Shaping a nanobody against a bird PLAT domain

The starting design is a 122-residue nanobody facing the strands of a PLAT domain-containing protein from Neognathae. Every structure and binding effect described here is predicted by computation, not measured.

Target sequence: MPTAARSFLVTLYTGSRWNAGTKVEVFLQLIGQHGRSKFRCLWHQPSPAFQRGSIDCFLITTTRKLGDIRSFRVRLNNDGKSPTWFLSRAEVEDISTRKAWFFLCRKWLFLDENIEAAFKIFLPPLGYT

Starting nanobody: QVQLQESGGGLVQAGGSLRLSCAVSGSSVSSYNMGWYRQAPGKQREFVASIYRQGVIAYRDSVKGRFTISRDNAKNTVYLQMNSLKPEDTAVYYCNAWPRLGPDGRRGPDYWGQGTQVTVSS

In silico complex, binder last:
């Protein structure tokens, strides 16, 4: 149980509006029915994440049992310049079960935001066909 | 529409290697998230590995370090290199393709191959 890792693919869609992207560090925490992940700094190479119009995917692994995802929390590192980020939408997918949650955001995120799942996308169980 | 054809399965001794291929036709492999799943007799189909459209790769814990998923866009093919095979890896291996969610939260259909048998003898 403490050693049972669970992985989620988080896909974040930065809007295409002028200045929608952000250059500050973005931290994300998954919040589930039964628990929360730790905050994780989201970054990747070779290109910077969260550019205008970008789609950025991150694998978040947790040893905690989260259950169904309810929301996620985003914190932007405050560089003293009032950083903002326009998040159009997001998806979180449990890699092993393919359960997924859709997040309709369409707003400017500011420092510390909680984004609630709009609905759950339930795929049929993987099995015999 | 999209069709997936697995190949490369067979019988191998424990500790051996196999390379599975999944040839994609009817669309570009780069348009889909791709994955490998496996099913042993009497068990549920389970996740093995995935390569997402954006390049993120994920593995089942029990195969990390032994299996490598890759994509060759020129050959429109996904591979699963399986090293250090164990008897518990014995299963039918299935290739799966699924699209990214649309902006309205809707998802197009999944596509599955017919499977290829992998048998690892002790």
């Amino acid at each position: 149980m403490p050693t049972a890792a669970r992985s989620f693919l988080v896909t974040l869609y930065t809007g295409s509006r002028w200045n929608a992207g952000t250059k500050v560090e973005v931290f994300l925490q998954l919040i589930g029915q039964h628990g929360r992940s730790k905050f994780r700094c989201l970054w990747h190479q070779p290109s910077p994440a969260f550019q205008r119009g970008s789609i950025d995917c991150f694998l978040i692994t947790t040893t905690r049992k989260l259950g169904d995802i309810r929301s996620f929390r985003v914190r932007l590192n405050n560089d003293g310049k009032s950083p903002t980020w326009f998040l159009s939408r997001a998806e979180v997918e449990d890699i092993s079960t393919r359960k997924a949650w859709f997040f309709l955001c369409r707003k400017w995120l500011f420092l510390d935001e909680n984004i609630e799942a709009a609905f759950k996308i339930f795929l049929p169980p993987l099995g015999y066909t | 529409q999209v069709q997936l054809q697995e190949s490369g399965g067979g019988l191998v001794q424990a500790g051996g290697s196999l390379r599975l291929s999944c040839a994609v036709s009817g669309s570009s492999v780069s348009s889909y998230n791709m994955g490998w799943y496996r099913q042993a007799p009497g068990k549920q189909r389970e996740f093995v590995a995935s390569i997402y459209r954006q390049g993120v790769i994920a593995y089942r814990d029990s195969v990390k370090g032994r299996f490598t998923i890759s994509r060759d866009n020129a050959k429109n093919t996904v591979y699963l290199q399986m090293n250090s095979l164990k008897p518990e890896d014995t299963a039918v291996y299935y290739c799966n393709a699924w699209p990214r969610l649309g902006p309205d939260g809707r998802r197009g259909p999944d596509y599955w191959g017919q499977g290829t048998q992998v048998t690892v003898s002790s």

Numbering runs sequentially along each chain, not by an antibody scheme. The binder's CDR2 loop lies across target L9, C57, L59, E93 and I95. Its CDR3 loop and framework surround target R98, and CDR3 also reaches target E91, I121 and L123. Each trial changes the binder and is compared with the baseline, the best design so far.

Trial 1. How does G102Y + R107P affect affinity? Result: Predicted affinity falls sharply. In CDR3, G102 grazes target R89 and F102, while R107 rests against target L123. The variant has no reliable pose. Either added bulk or proline's rigidity could disturb the loop.

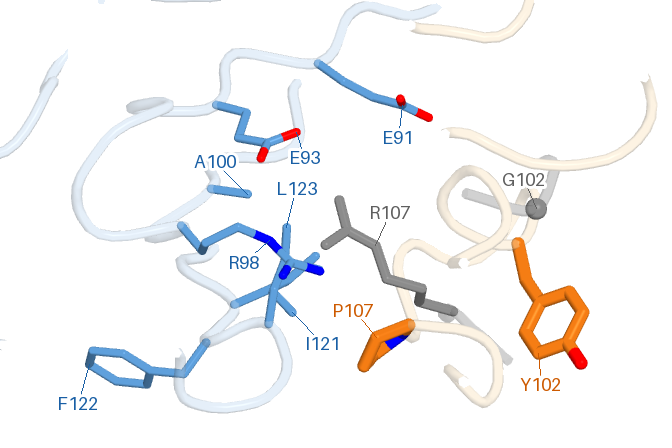
G102Y + R107P near target E91, E93, R98 and L123, with old side chains gray, new ones orange and target residues blue. Each close-up shows one of several predicted models, with close polar atoms joined by dashes; the text follows the consensus of the predictions, so the two can differ.

Trial 2. Is there any binding penalty from S50D? Result: Yes, a large one is predicted. S50 in CDR2 just brushes target I95, and the aspartate variant cannot be placed confidently. A charge beside this hydrophobic residue is probably costly.

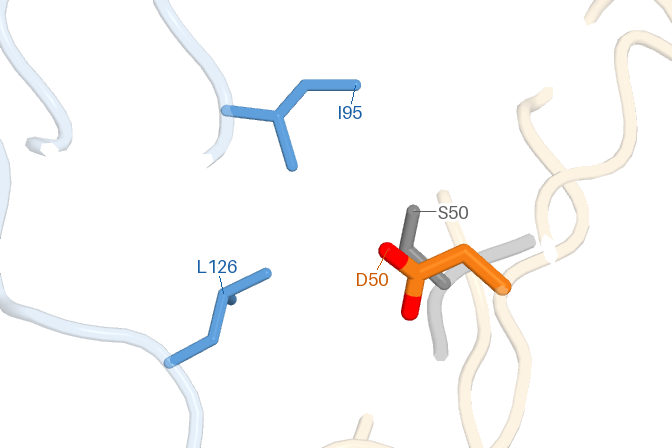
S50D with target I95 and L126.

Trial 3. Should we worry that D110G might wreck binding? Result: Yes, binding is predicted to worsen greatly. D110 in CDR3 forms a salt bridge with target R98. Glycine cannot, and no dependable pose emerges, suggesting that this charge pair anchors the loop.

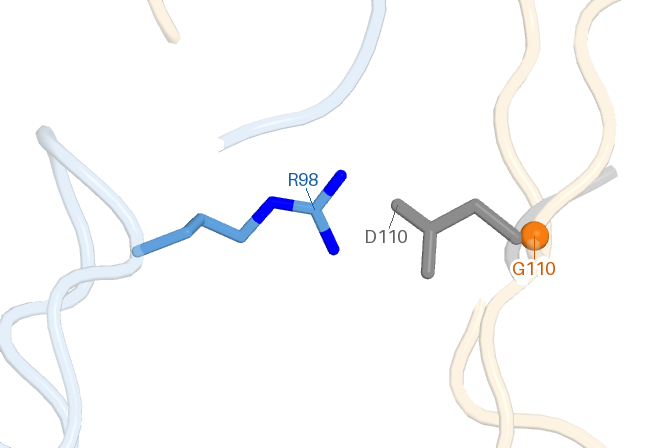
D110G with target R98.

Trial 4. What is the expected affinity change for A58S + P103Y? Result: A large decrease. A58 in CDR2 sits against target L59, and P103 in CDR3 skims target R89 and F102. The variant's placement is uncertain, and neither change can be blamed individually.

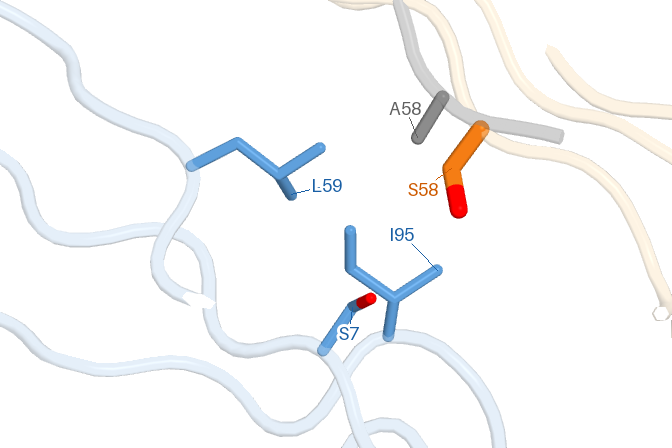
A58S with target S7, L59 and I95.

Trial 5. What does L101G do to affinity? Result: Predicted affinity increases. The CDR3 leucine leans on target E91 and I121, whereas glycine hydrogen-bonds to E91 through its backbone. Binder P103 now meets target R89 and binder R107 meets target I121, though framework W112 leaves target L126. Removing the side chain seems to let the loop settle closer. L101G joins the baseline.

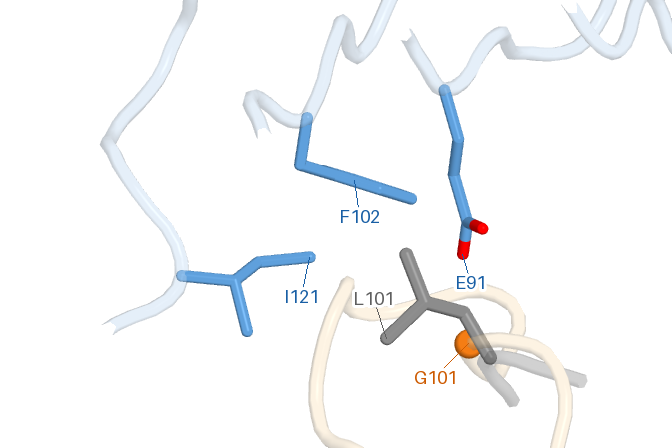
L101G with target E91, F102 and I121.

Trial 6. Does W98Y + D104F carry a binding penalty? Result: No, the prediction is a bonus. In CDR3, W98 hydrogen-bonds to target E93 and lies against target R98; tyrosine nestles against both and target L123. D104 hardly reaches the target, while phenylalanine finds a hydrophobic partner in target L104. CDR2 contacts also rearrange. The credit cannot be divided, and both changes are kept.

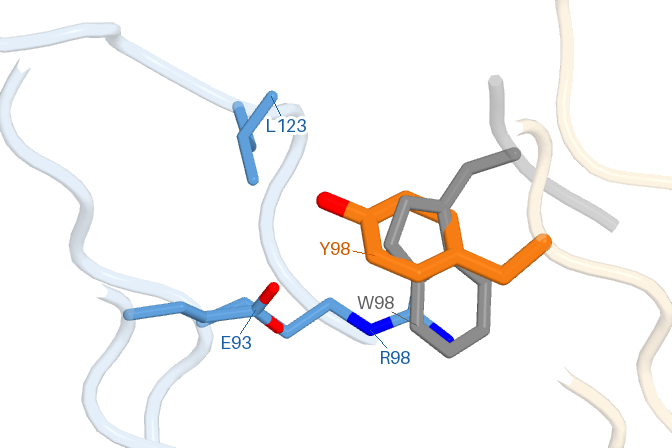
W98Y with target E93, R98 and L123.

Trial 7. Is G101M + F104M a cause for concern? Result: Yes, binding is predicted to weaken. M101 keeps the backbone hydrogen bond that glycine now makes to target Y13 and adds contact with target E91, F102 and I121. M104, however, loses touch with target L104, and binder R107 approaches the like-charged target R98. Either change could be responsible.

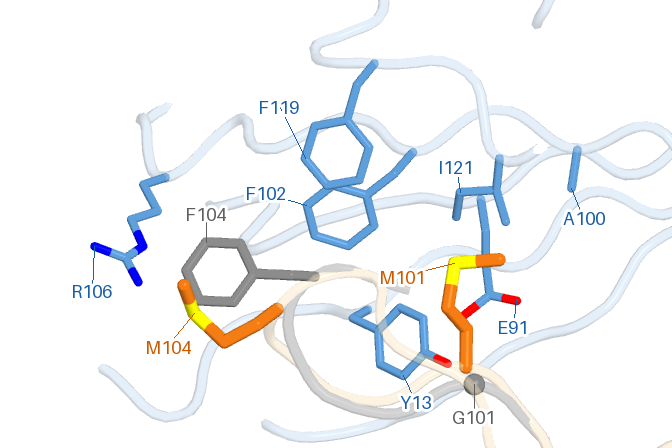
G101M + F104M with target Y13, E91, F102, F119 and I121.

Trial 8. What affinity change is expected for R53L? Result: An increase. Both side chains at this CDR2 position lie against target I55 and C57, but leucine probably suits that nonpolar patch better than a charged arginine. Binder Y52 also gains target C57, and the binder's G101 backbone bonds to target R89 and E91. R53L is carried forward.

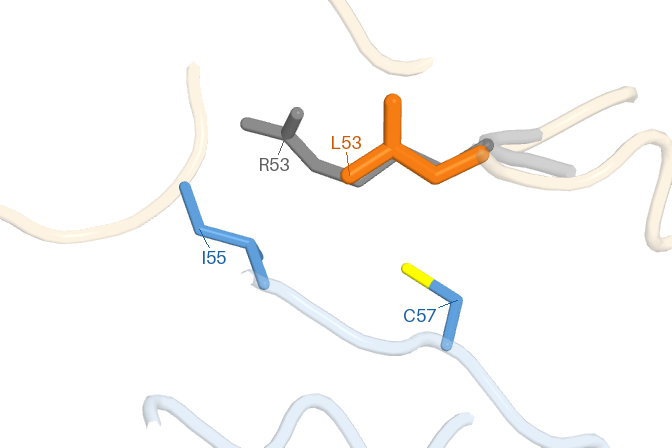
R53L with target I55 and C57.

Trial 9. What is the effect of L53E + Q54R on affinity? Result: Computed affinity drops steeply. Glutamate gives up leucine's hold on target I55 and C57. Q54 hydrogen-bonds to the backbone of those residues, while arginine turns to target H44 and S47 and forms a salt bridge with target D56. Binder Y52 and V56 lose contacts too. The new polar bonds apparently cannot replace CDR2's close fit.

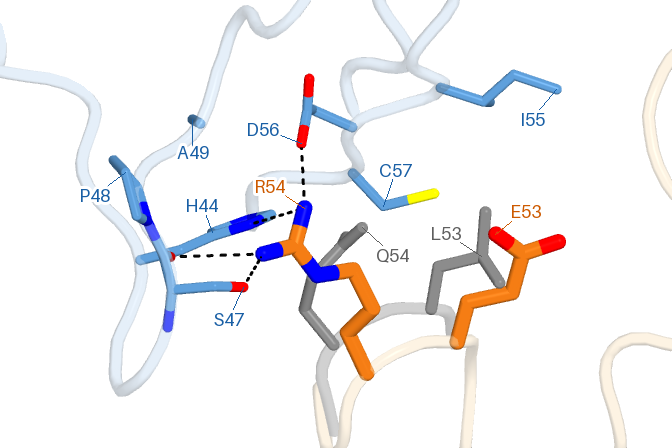
L53E + Q54R with target H44, S47, I55, D56 and C57.

Trial 10. Is there a binding cost to Y52D? Result: Yes, a heavy one in the model. The CDR2 tyrosine covers target L9, C57 and I95. With aspartate the binder adopts a different pose, pairing it with target R40 and the backbone of target L59. This hydrophobic patch appears to need the ring.

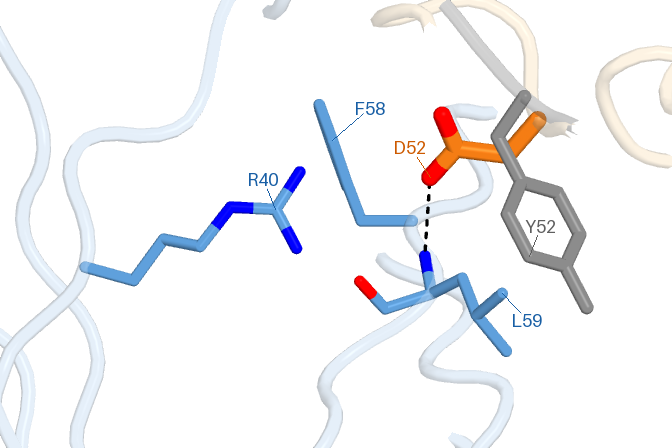
Y52D with target R40, F58 and L59, the old binder overlaid on the new pose.

Trial 11. Might N33S + R107E damage binding? Result: Yes, it is predicted to worsen severely. N33 in CDR1 only grazes target L9, but R107 forms salt bridges with target E91 and E93. Neither replacement keeps a steady contact, and the pose shifts. Charge reversal beside those glutamates is the likelier cause, though it is not tested alone.

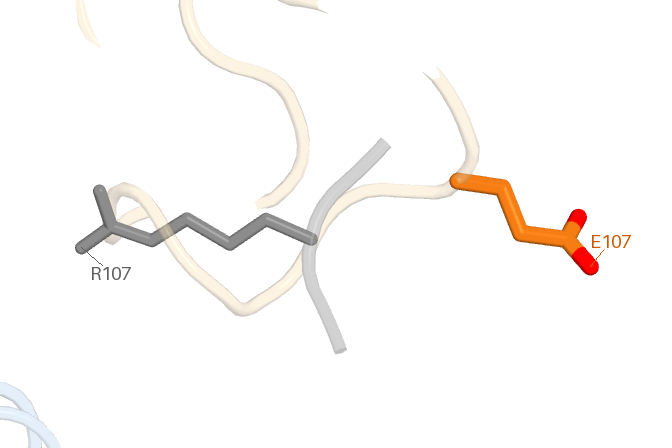
R107E, the old binder overlaid on the new pose, with no target residue near enough to draw.

Trial 12. How is affinity expected to change with A58Y? Result: Not to speak of. Tyrosine keeps alanine's contact with target L59 and extends to target S7 and I95. The ring is accommodated, but the wider contact brings no evident gain, so the baseline keeps alanine.

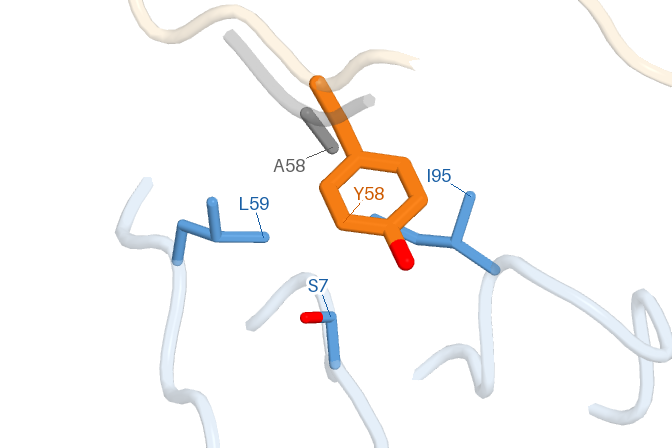
A58Y with target S7, L59 and I95.

Trial 13. How does I57T affect affinity? Result: There is no discernible predicted effect. Isoleucine and threonine alike make only glancing contact with target L59, so this CDR2 side chain probably contributes little. The change is not kept.

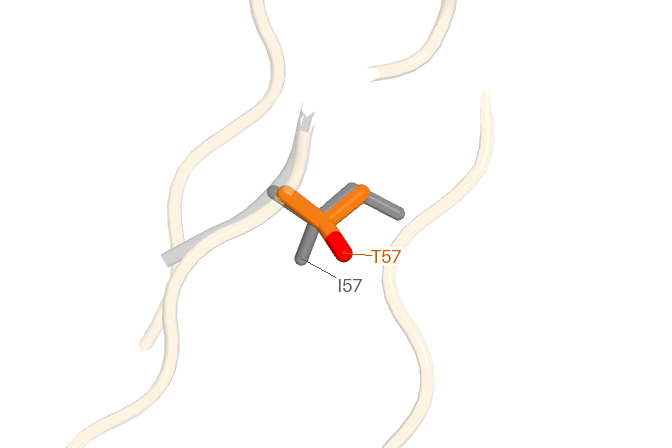
I57T, with no target residue near enough to draw.

Trial 14. Any binding penalty from L53F? Result: Yes, a large predicted penalty. Leucine fits against target I55 and C57, but phenylalanine merely brushes I55. Neighboring binder residues Y52 and Q54 lose target C57 and H44 respectively. Shape seems to matter here as well as hydrophobicity.

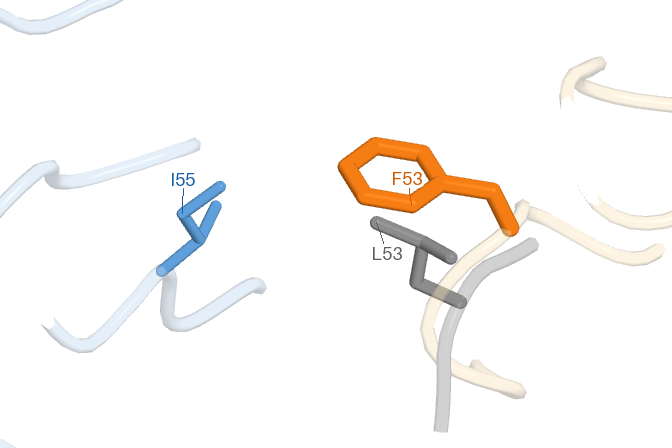
L53F with target I55, the old binder overlaid on the new pose.

Trial 15. Should we be wary of A58L? Result: Yes, much weaker binding is predicted. Alanine rests on target L59, whereas leucine leaves the binder without a trustworthy pose. Since the larger tyrosine is tolerated, size alone is not the reason, and the contacts offer no explanation.

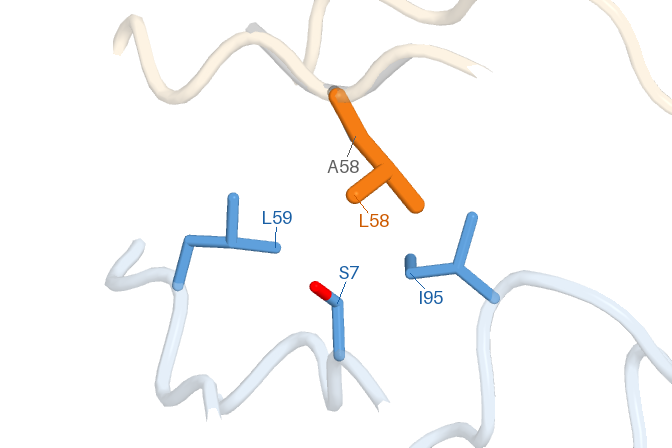
A58L with target S7, L59 and I95, the variant overlaid on the earlier pose.

Trial 16. What is the expected affinity change for V56Y + F104L? Result: A steep decrease. V56 in CDR2 is tucked against target C57, F58 and L59, while binder F104 by now only skims target F102 and F119. The variant cannot be positioned reliably. Crowding by tyrosine is plausible, but the changes are not separated.

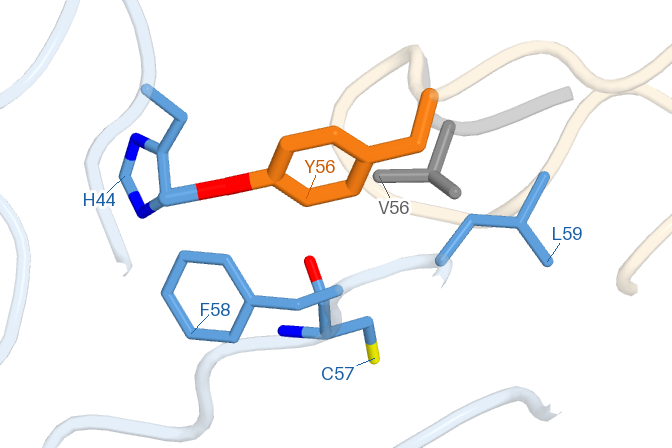
V56Y with target H44, C57, F58 and L59.

Trial 17. What does G105D do to affinity? Result: Predicted affinity decreases greatly. This CDR3 glycine lies lightly by target F102, F119 and I121. Aspartate touches target Y13 and forms a salt bridge with target R89, but the pose shifts. Binder Y52 loses target C57 and I95, and binder Y98 loses its hydrogen bond to target E93, which probably outweighs the gain.

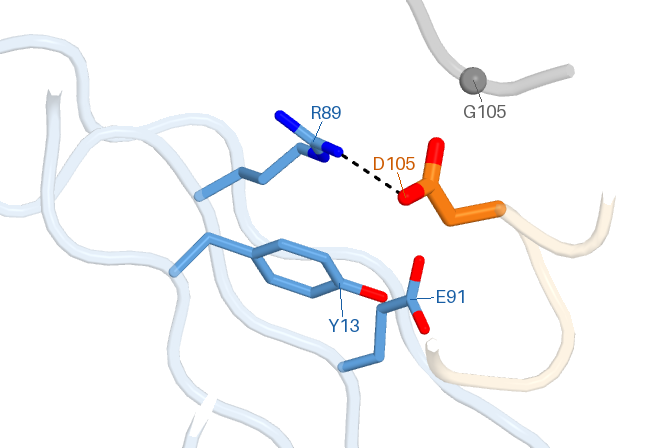
G105D with target Y13, R89 and E91, the old binder overlaid on the new pose.

The best design is the baseline from trial 8, carrying R53L + W98Y + L101G + D104F. It is predicted to bind far better than the start, with a confidently modelled interface.

Final nanobody: QVQLQESGGGLVQAGGSLRLSCAVSGSSVSSYNMGWYRQAPGKQREFVASIYLQGVIAYRDSVKGRFTISRDNAKNTVYLQMNSLKPEDTAVYYCNAYPRGGPFGRRGPDYWGQGTQVTVSS

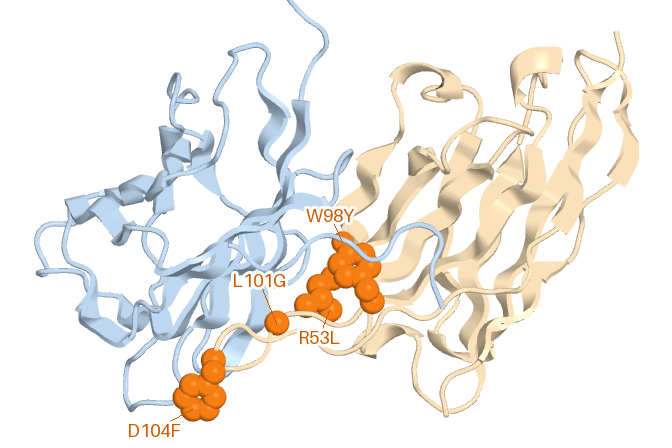
The final complex, with the target pale blue, the binder pale orange and side chains that differ from the start as orange spheres.

What does this target want? On its hydrophobic patch of L9, I55, C57, L59 and I95, the predictions favor a closely fitting CDR2: tyrosine at 52, leucine at 53, compact valine at 56, and alanine or tyrosine at 58. Binder Q54 adds hydrogen bonds to the target's backbone.

On the charged patch, they favor complementary partners: binder D110 and Y37 for target R98, binder R107 for target E91 and E93, and binder Y98 against target E93 and R98. Glycine at binder 101 lets the backbone bond to target Y13, R89 and E91. Binder F104 is favored only as a pair with Y98, and its final contact is faint.

The predictions argue against aspartate at binder 50, 52 or 105, phenylalanine at 53, leucine at 58 and removing the acid at 110. They favor preserving the existing fit over adding a salt bridge that displaces it.